The target is an Activator of Hsp90 ATPase 1 family protein.

Target sequence: MSAAVMVGITLDVEPEEAFRLFTEEVDVWWQRGPKFRFRPRAHGTMKFEPGEGGRLVEIYDEAKGDLYEVGRILVWEPGHRLVFEWRGPNFREGQVTEVELKFKAVDAGTRITLEHRGWETLPQDHPARHGLSDRAFLTMQGGWWEEQLVAMRGKVGREGR

Starting minibinder: MKLVFILDLGVKKMKKKELEFVKKLLKDVKKDKDVDLIIIPIQSKDKKEMEKVKKALKKVLQE

Computed backbone of the complex, before any changes:
């Protein structure tokens, strides 16, 4: 069964700046703690390695190469589109999802449409599903992204306030 | 405080009239000044129907 969640939000910045904020500023807005970060006890730095073939990572010790790889970047189109793979904690081989963002200029700034898809690659009893039905899980995952995107938008407002 | 709208779609074989109704609802919600964030959970056993619905709703969101 195919499973995805789409989330839409509007930011009061141009598409190129929205893309920059999402990617270059990821460590600033990506919330901390066990709900959002990949090693709950470590103080890591989130980073997009720019360009197709780069990665989204959380770095704990750069000199030792100690990092968590979230996924590979499949599409990197500044101001327009970003697609990257997502492997959460406890994902096994063959279990991968994709996150796609589209950035569109609108009168109020930028409309960001996010789709997190491929959840059918995870079995129903996978720990990442928290024992929820497919419907409840997708709604919760949408809320998870909502919290993150609202945090990112708050970073824009903080600079403009 | 702006509102979050949740449109929960269990996509079974959706008739043309049903898809047009959902598209119209999303267009109306998107125009609502008090709605700031839209969440659309989607699942389907029919991969072709899923992609059709996703494509239609993405187009509405991007307009």

Every structure and outcome here is computed rather than measured, with effects on binding judged by scoring the predicted interfaces.

## Mutant 1

We begin with Asp8→Glu, in the binder's first strand, and the score is essentially unchanged. Asp8 rests against the target's Arg135, while the longer glutamate hydrogen-bonds to target Thr139 instead. One contact seems to substitute for the other, so the starting design remains the parent, our running best.

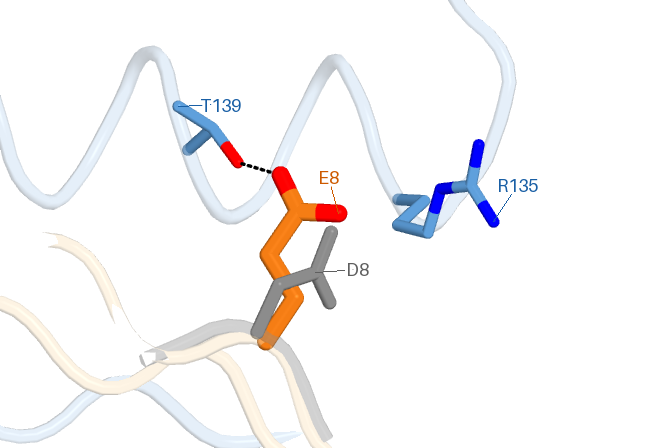
Asp8→Glu near target Arg135 and Thr139, with the old side chain gray, the new one orange and target residues blue. In every panel, a dashed line is a polar contact in that particular model; the description keeps to bonds found in a majority of the models.

## Mutant 2

Leu57→Ser, in the binder's second helix, is less likely to bind, by the model. Leucine lies against the target's Met6, and a small polar serine probably cannot cover that greasy side chain. The mutant has no reliable predicted placement, so its contacts are unknown.

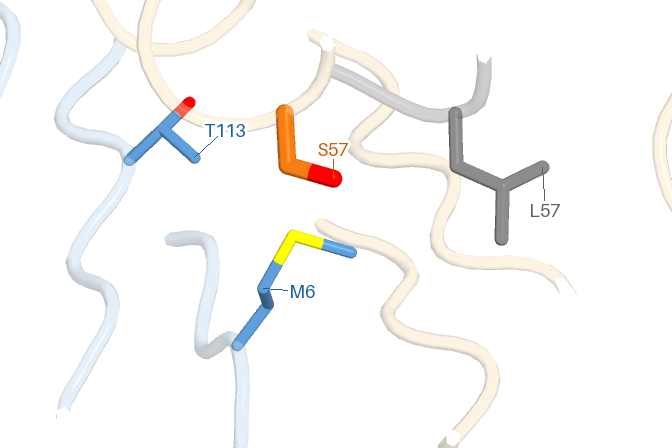
Leu57→Ser laid onto the parent's pose, with target Met6 and Thr113.

## Mutant 3

Ile40→Trp is computed to be unfavorable. Ile40, in the binder's second strand, pairs its backbone with target Met6 and touches that residue's side chain. Tryptophan may be too bulky here, though the modelled complex is too uncertain to show it.

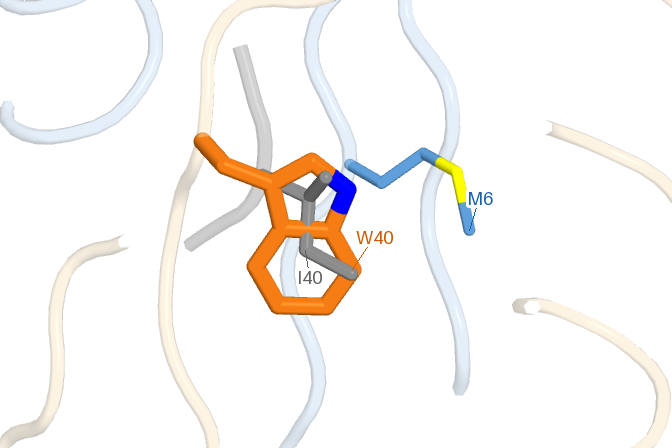
Ile40→Trp beside target Met6.

## Mutant 4

Next, Asp36→Tyr is expected to reduce affinity. From a binder loop, Asp36 forms a salt bridge with the target's Arg153. Tyrosine has no negative charge to offer, and the model no longer settles on a docking position.

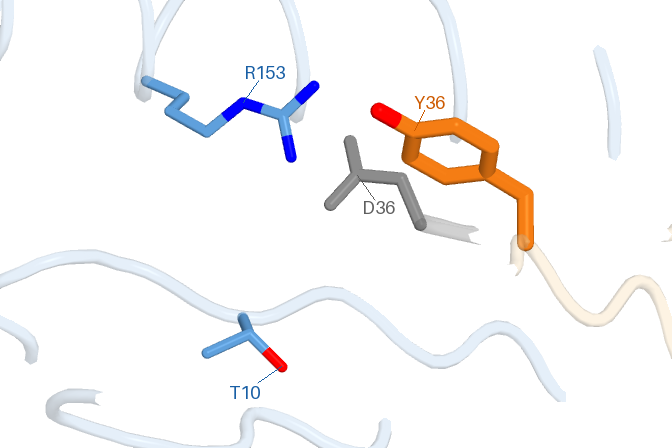
Asp36→Tyr superposed on the parent's pose, with target Thr10 and Arg153.

## Mutant 5

By the score, Lys54→Asn is inferior. Lys54 reaches from the second helix to make a salt bridge with target Glu115. Asparagine is shorter and neutral, which may explain why the binder's placement becomes doubtful.

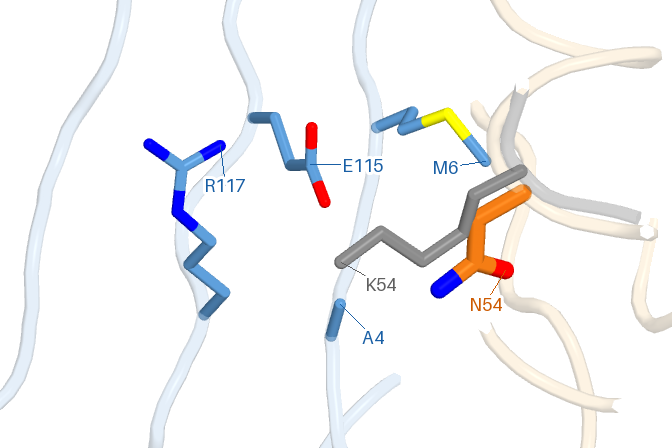
Lys54→Asn with target Ala4, Met6, Glu115 and Arg117.

## Mutant 6

The pair Ile39→Tyr/Ile40→Trp is less likely to bind, by the model. In the parent's second strand, Ile39 fits against target Val7 and Gly142, and Ile40 against Met6. Aromatic rings could crowd both sites, but no dependable pose emerges. Since Trp40 is unfavorable alone, we cannot judge Tyr39.

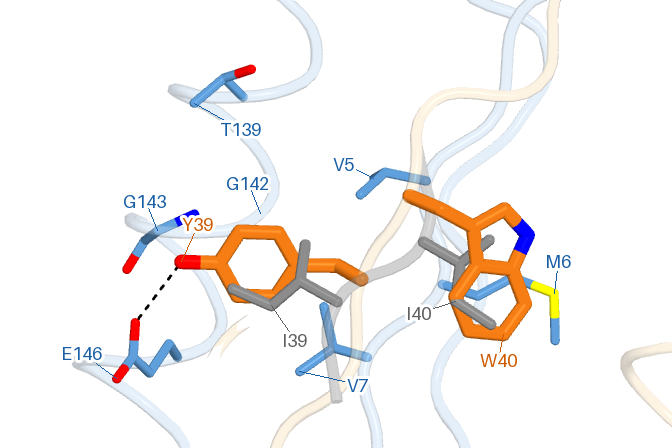
Ile39→Tyr/Ile40→Trp among target Val5, Met6, Val7, Thr139, Gly142, Gly143 and Glu146.

## Mutant 7

The calculation finds Asp36→Met unfavorable, and again cannot place the binder with confidence. Flexible methionine, like rigid tyrosine, cannot form the salt bridge to target Arg153. That shared result suggests the loop needs its charge.

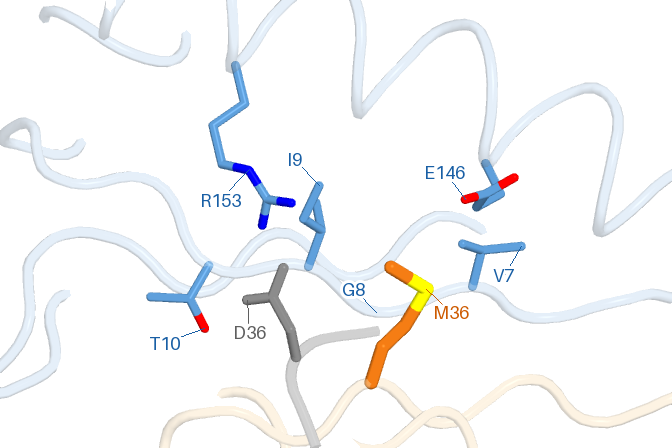
Asp36→Met laid onto the parent's pose, near target Val7 through Thr10, Glu146 and Arg153.

## Mutant 8

With Ile42→Val/Lys58→Asn, affinity is expected to fall. Ile42 pairs with target Ala4 through its backbone, which valine could also do. Lys58, in the second helix, lies along target Met6 and forms salt bridges with Glu100 and Glu115, despite the nearby positive Arg117. Losing those bridges is a plausible cause, but the pose is unresolved and neither swap is tested alone.

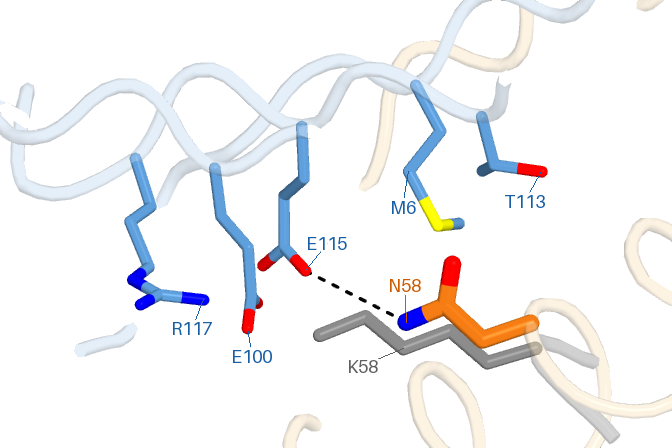
Lys58→Asn with target Met6, Glu100, Thr113, Glu115 and Arg117.

## Mutant 9

Leu57→Asn is inferior by the score, with no trustworthy pose. Asparagine is close to leucine in size but polar. Taken with serine, it suggests that this parent benefits from a hydrophobic residue here, either to cover target Met6 or to steady its own helix.

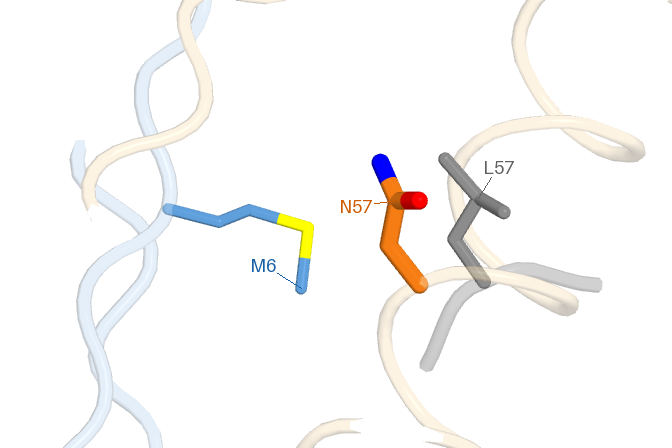
Leu57→Asn beside target Met6.

## Mutant 10

Ile40→Gln/Leu57→Ala is computed to be unfavorable. Both original side chains touch target Met6, and the swaps make one polar and the other much smaller. Thinner hydrophobic cover would fit the result, but the docking is uncertain and we cannot divide the blame. The starting design is still the parent.

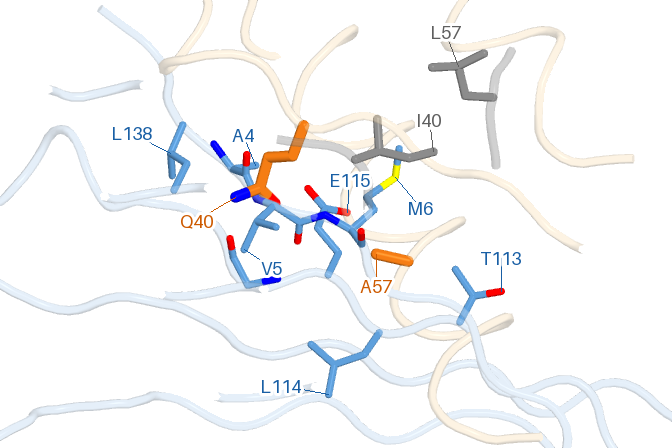
Ile40→Gln/Leu57→Ala superposed on the parent's pose, with target Ala4 through Met6, Thr113 through His116, and Leu138.

## Mutant 11

Gln43→Met/Met50→Phe is expected to enhance affinity greatly. Gln43, in the second strand, touches only target Met1. Methionine keeps that contact and also reaches Ala3 and the target helix at Asp134, Arg135 and Leu138. In the binder's second helix, Phe50 covers target Ser2, Ala3 and Ala4, as Met50 does in the parent.

Methionine's flexible, nonpolar chain plausibly suits Leu138 and the carbon portions of its charged neighbors, while a flat ring may sit well over small residues. Neither swap is isolated, so they share the credit. Meanwhile, the binder's Leu61 takes over from Leu57 against target Met6. This mutant becomes the parent.

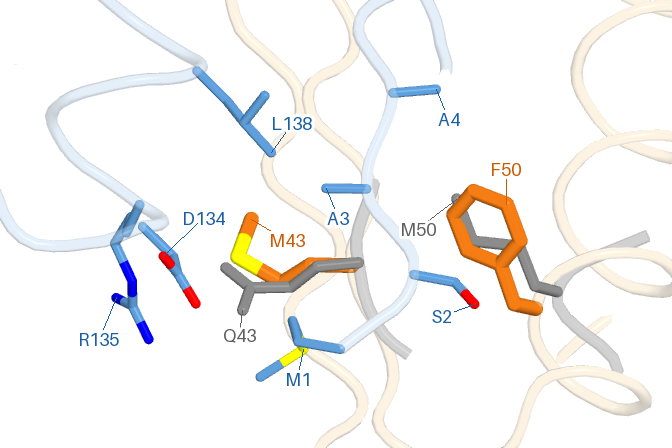
Gln43→Met/Met50→Phe with target Met1 through Ala4, Asp134, Arg135 and Leu138.

## Mutant 12

By the model, Lys2→Arg/Lys54→Val is far less likely to bind. Arginine preserves the salt bridge from the first strand to target Glu146. Valine, however, gives up the bridge to target Glu115 and only grazes that residue and Met6. Position 54 is the likelier culprit, in keeping with the asparagine result, though the swaps come together.

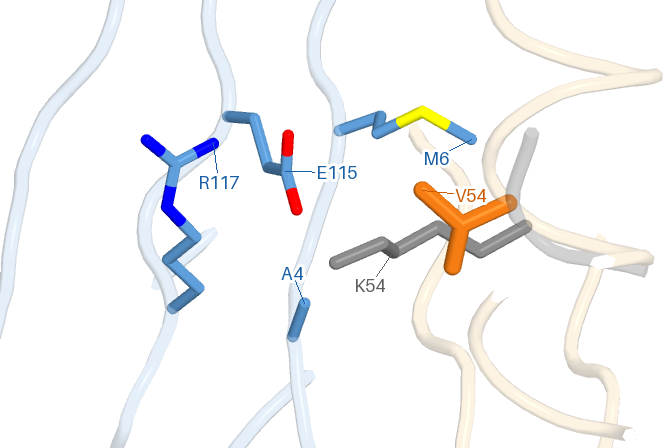
Lys54→Val with target Ala4, Met6, Glu115 and Arg117.

## Mutant 13

Asp8→Ile is computed to be about neutral. In the current parent, Asp8 forms a salt bridge with target Arg135, whereas isoleucine simply leans against it. The binder's Lys2 also loses its bridge to target Glu146, which Val4 now touches. Neither bridge appears essential, and we keep the parent.

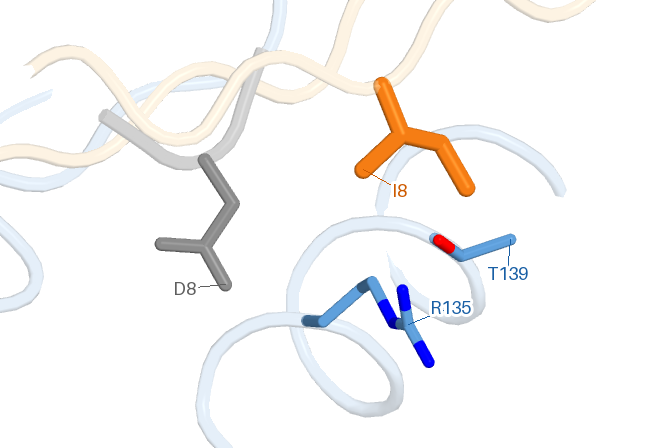
Asp8→Ile near target Arg135 and Thr139, with the old binder laid onto the new pose.

## Mutant 14

Ile40→Tyr/Lys54→Glu is markedly inferior by the score. Tyr40 retains both the backbone pairing and the side-chain contact with target Met6. Glu54 still touches target Met6 and Glu115, but now puts a negative charge beside Glu115, replacing attraction with repulsion. That reversal probably matters, although the bulky tyrosine may contribute too.

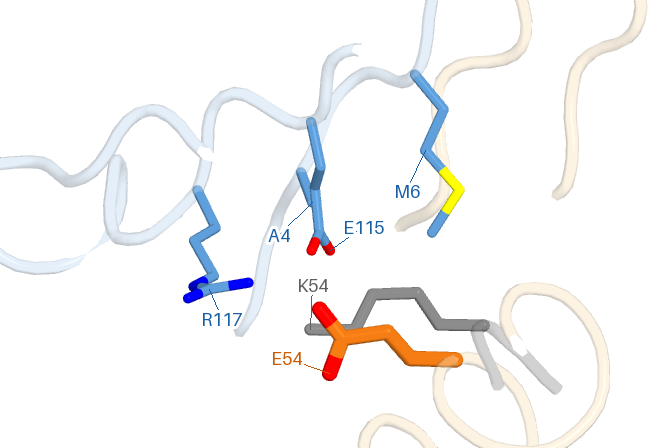
Lys54→Glu with target Ala4, Met6, Glu115 and Arg117.

## Mutant 15

Pro41→Ile is more likely to bind, by the model. Both residues reach from the second strand to target Leu138 and Thr139, so the contacts alone do not explain the gain. Proline lacks a backbone NH and tends to distort strands, whereas branched isoleucine favors them. We can infer a more regular strand or a snugger hydrophobic fit, and this mutant becomes the parent.

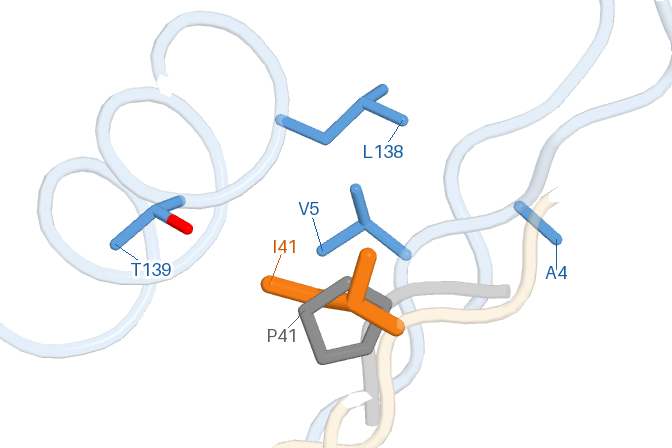
Pro41→Ile with target Ala4, Val5, Leu138 and Thr139.

## Mutant 16

Val4→Thr/Ile40→Val leaves the expected affinity about the same. Position 4, in the first strand, makes no consistent target contact with either residue. Val40 keeps the backbone pairing and the contact with target Met6, so a slightly smaller branched side chain seems sufficient. The parent stays.

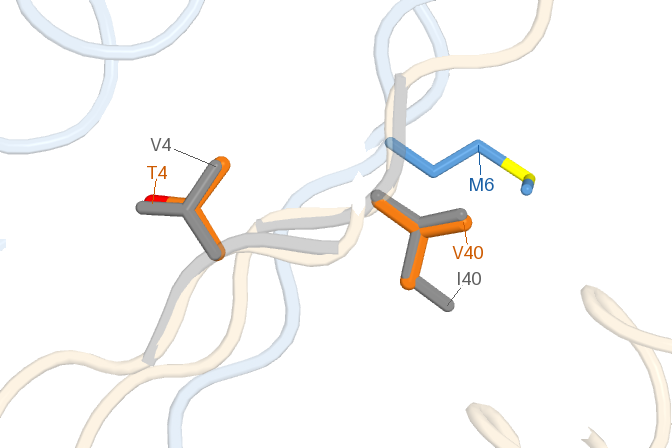
Val4→Thr/Ile40→Val, with target Met6.

## What the target wants

The best design carries Pro41→Ile/Gln43→Met/Met50→Phe. It is far superior to the start by the score, and its interface is predicted with confidence.

Final sequence: MKLVFILDLGVKKMKKKELEFVKKLLKDVKKDKDVDLIIIIIMSKDKKEFEKVKKALKKVLQE

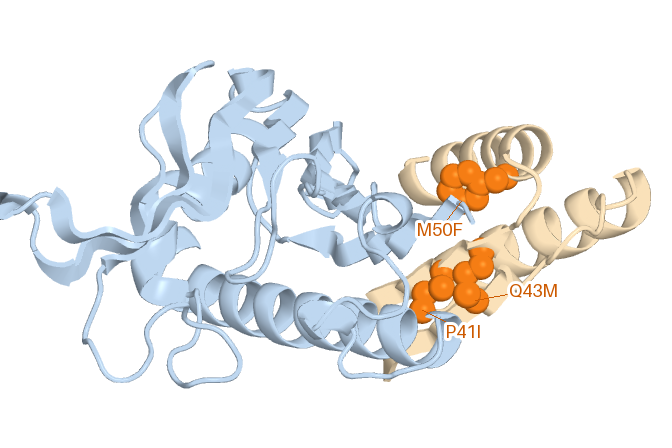
The final complex, with the target pale blue, the binder pale orange and side chains that differ from the start as orange spheres.

The predictions favor a binder that extends the target's sheet, with the backbones of binder residues 38, 40, 42 and 44 pairing with target Gly8, Met6, Ala4 and Ser2. Along that strand, the binder's Leu37 and Ile39 cover target Val7, and Ile41 meets Leu138 and Thr139. Position 40 does well with isoleucine or valine. Met43 toward the target helix and Phe50 over target Ser2 through Ala4 are favored as a pair.

Around this hydrophobic center, the predictions favor complementary charges: the binder's Asp36 for target Arg153, Lys54 for Glu115 and, less certainly, Lys58 for Glu100 and Glu115. Binder position 8 tolerates either an acidic or a hydrophobic residue.

They argue against proline at binder position 41, tryptophan at 40, and giving up the charge at 36 or 54. Polar residues at 57 are also disfavored, at least in the starting design.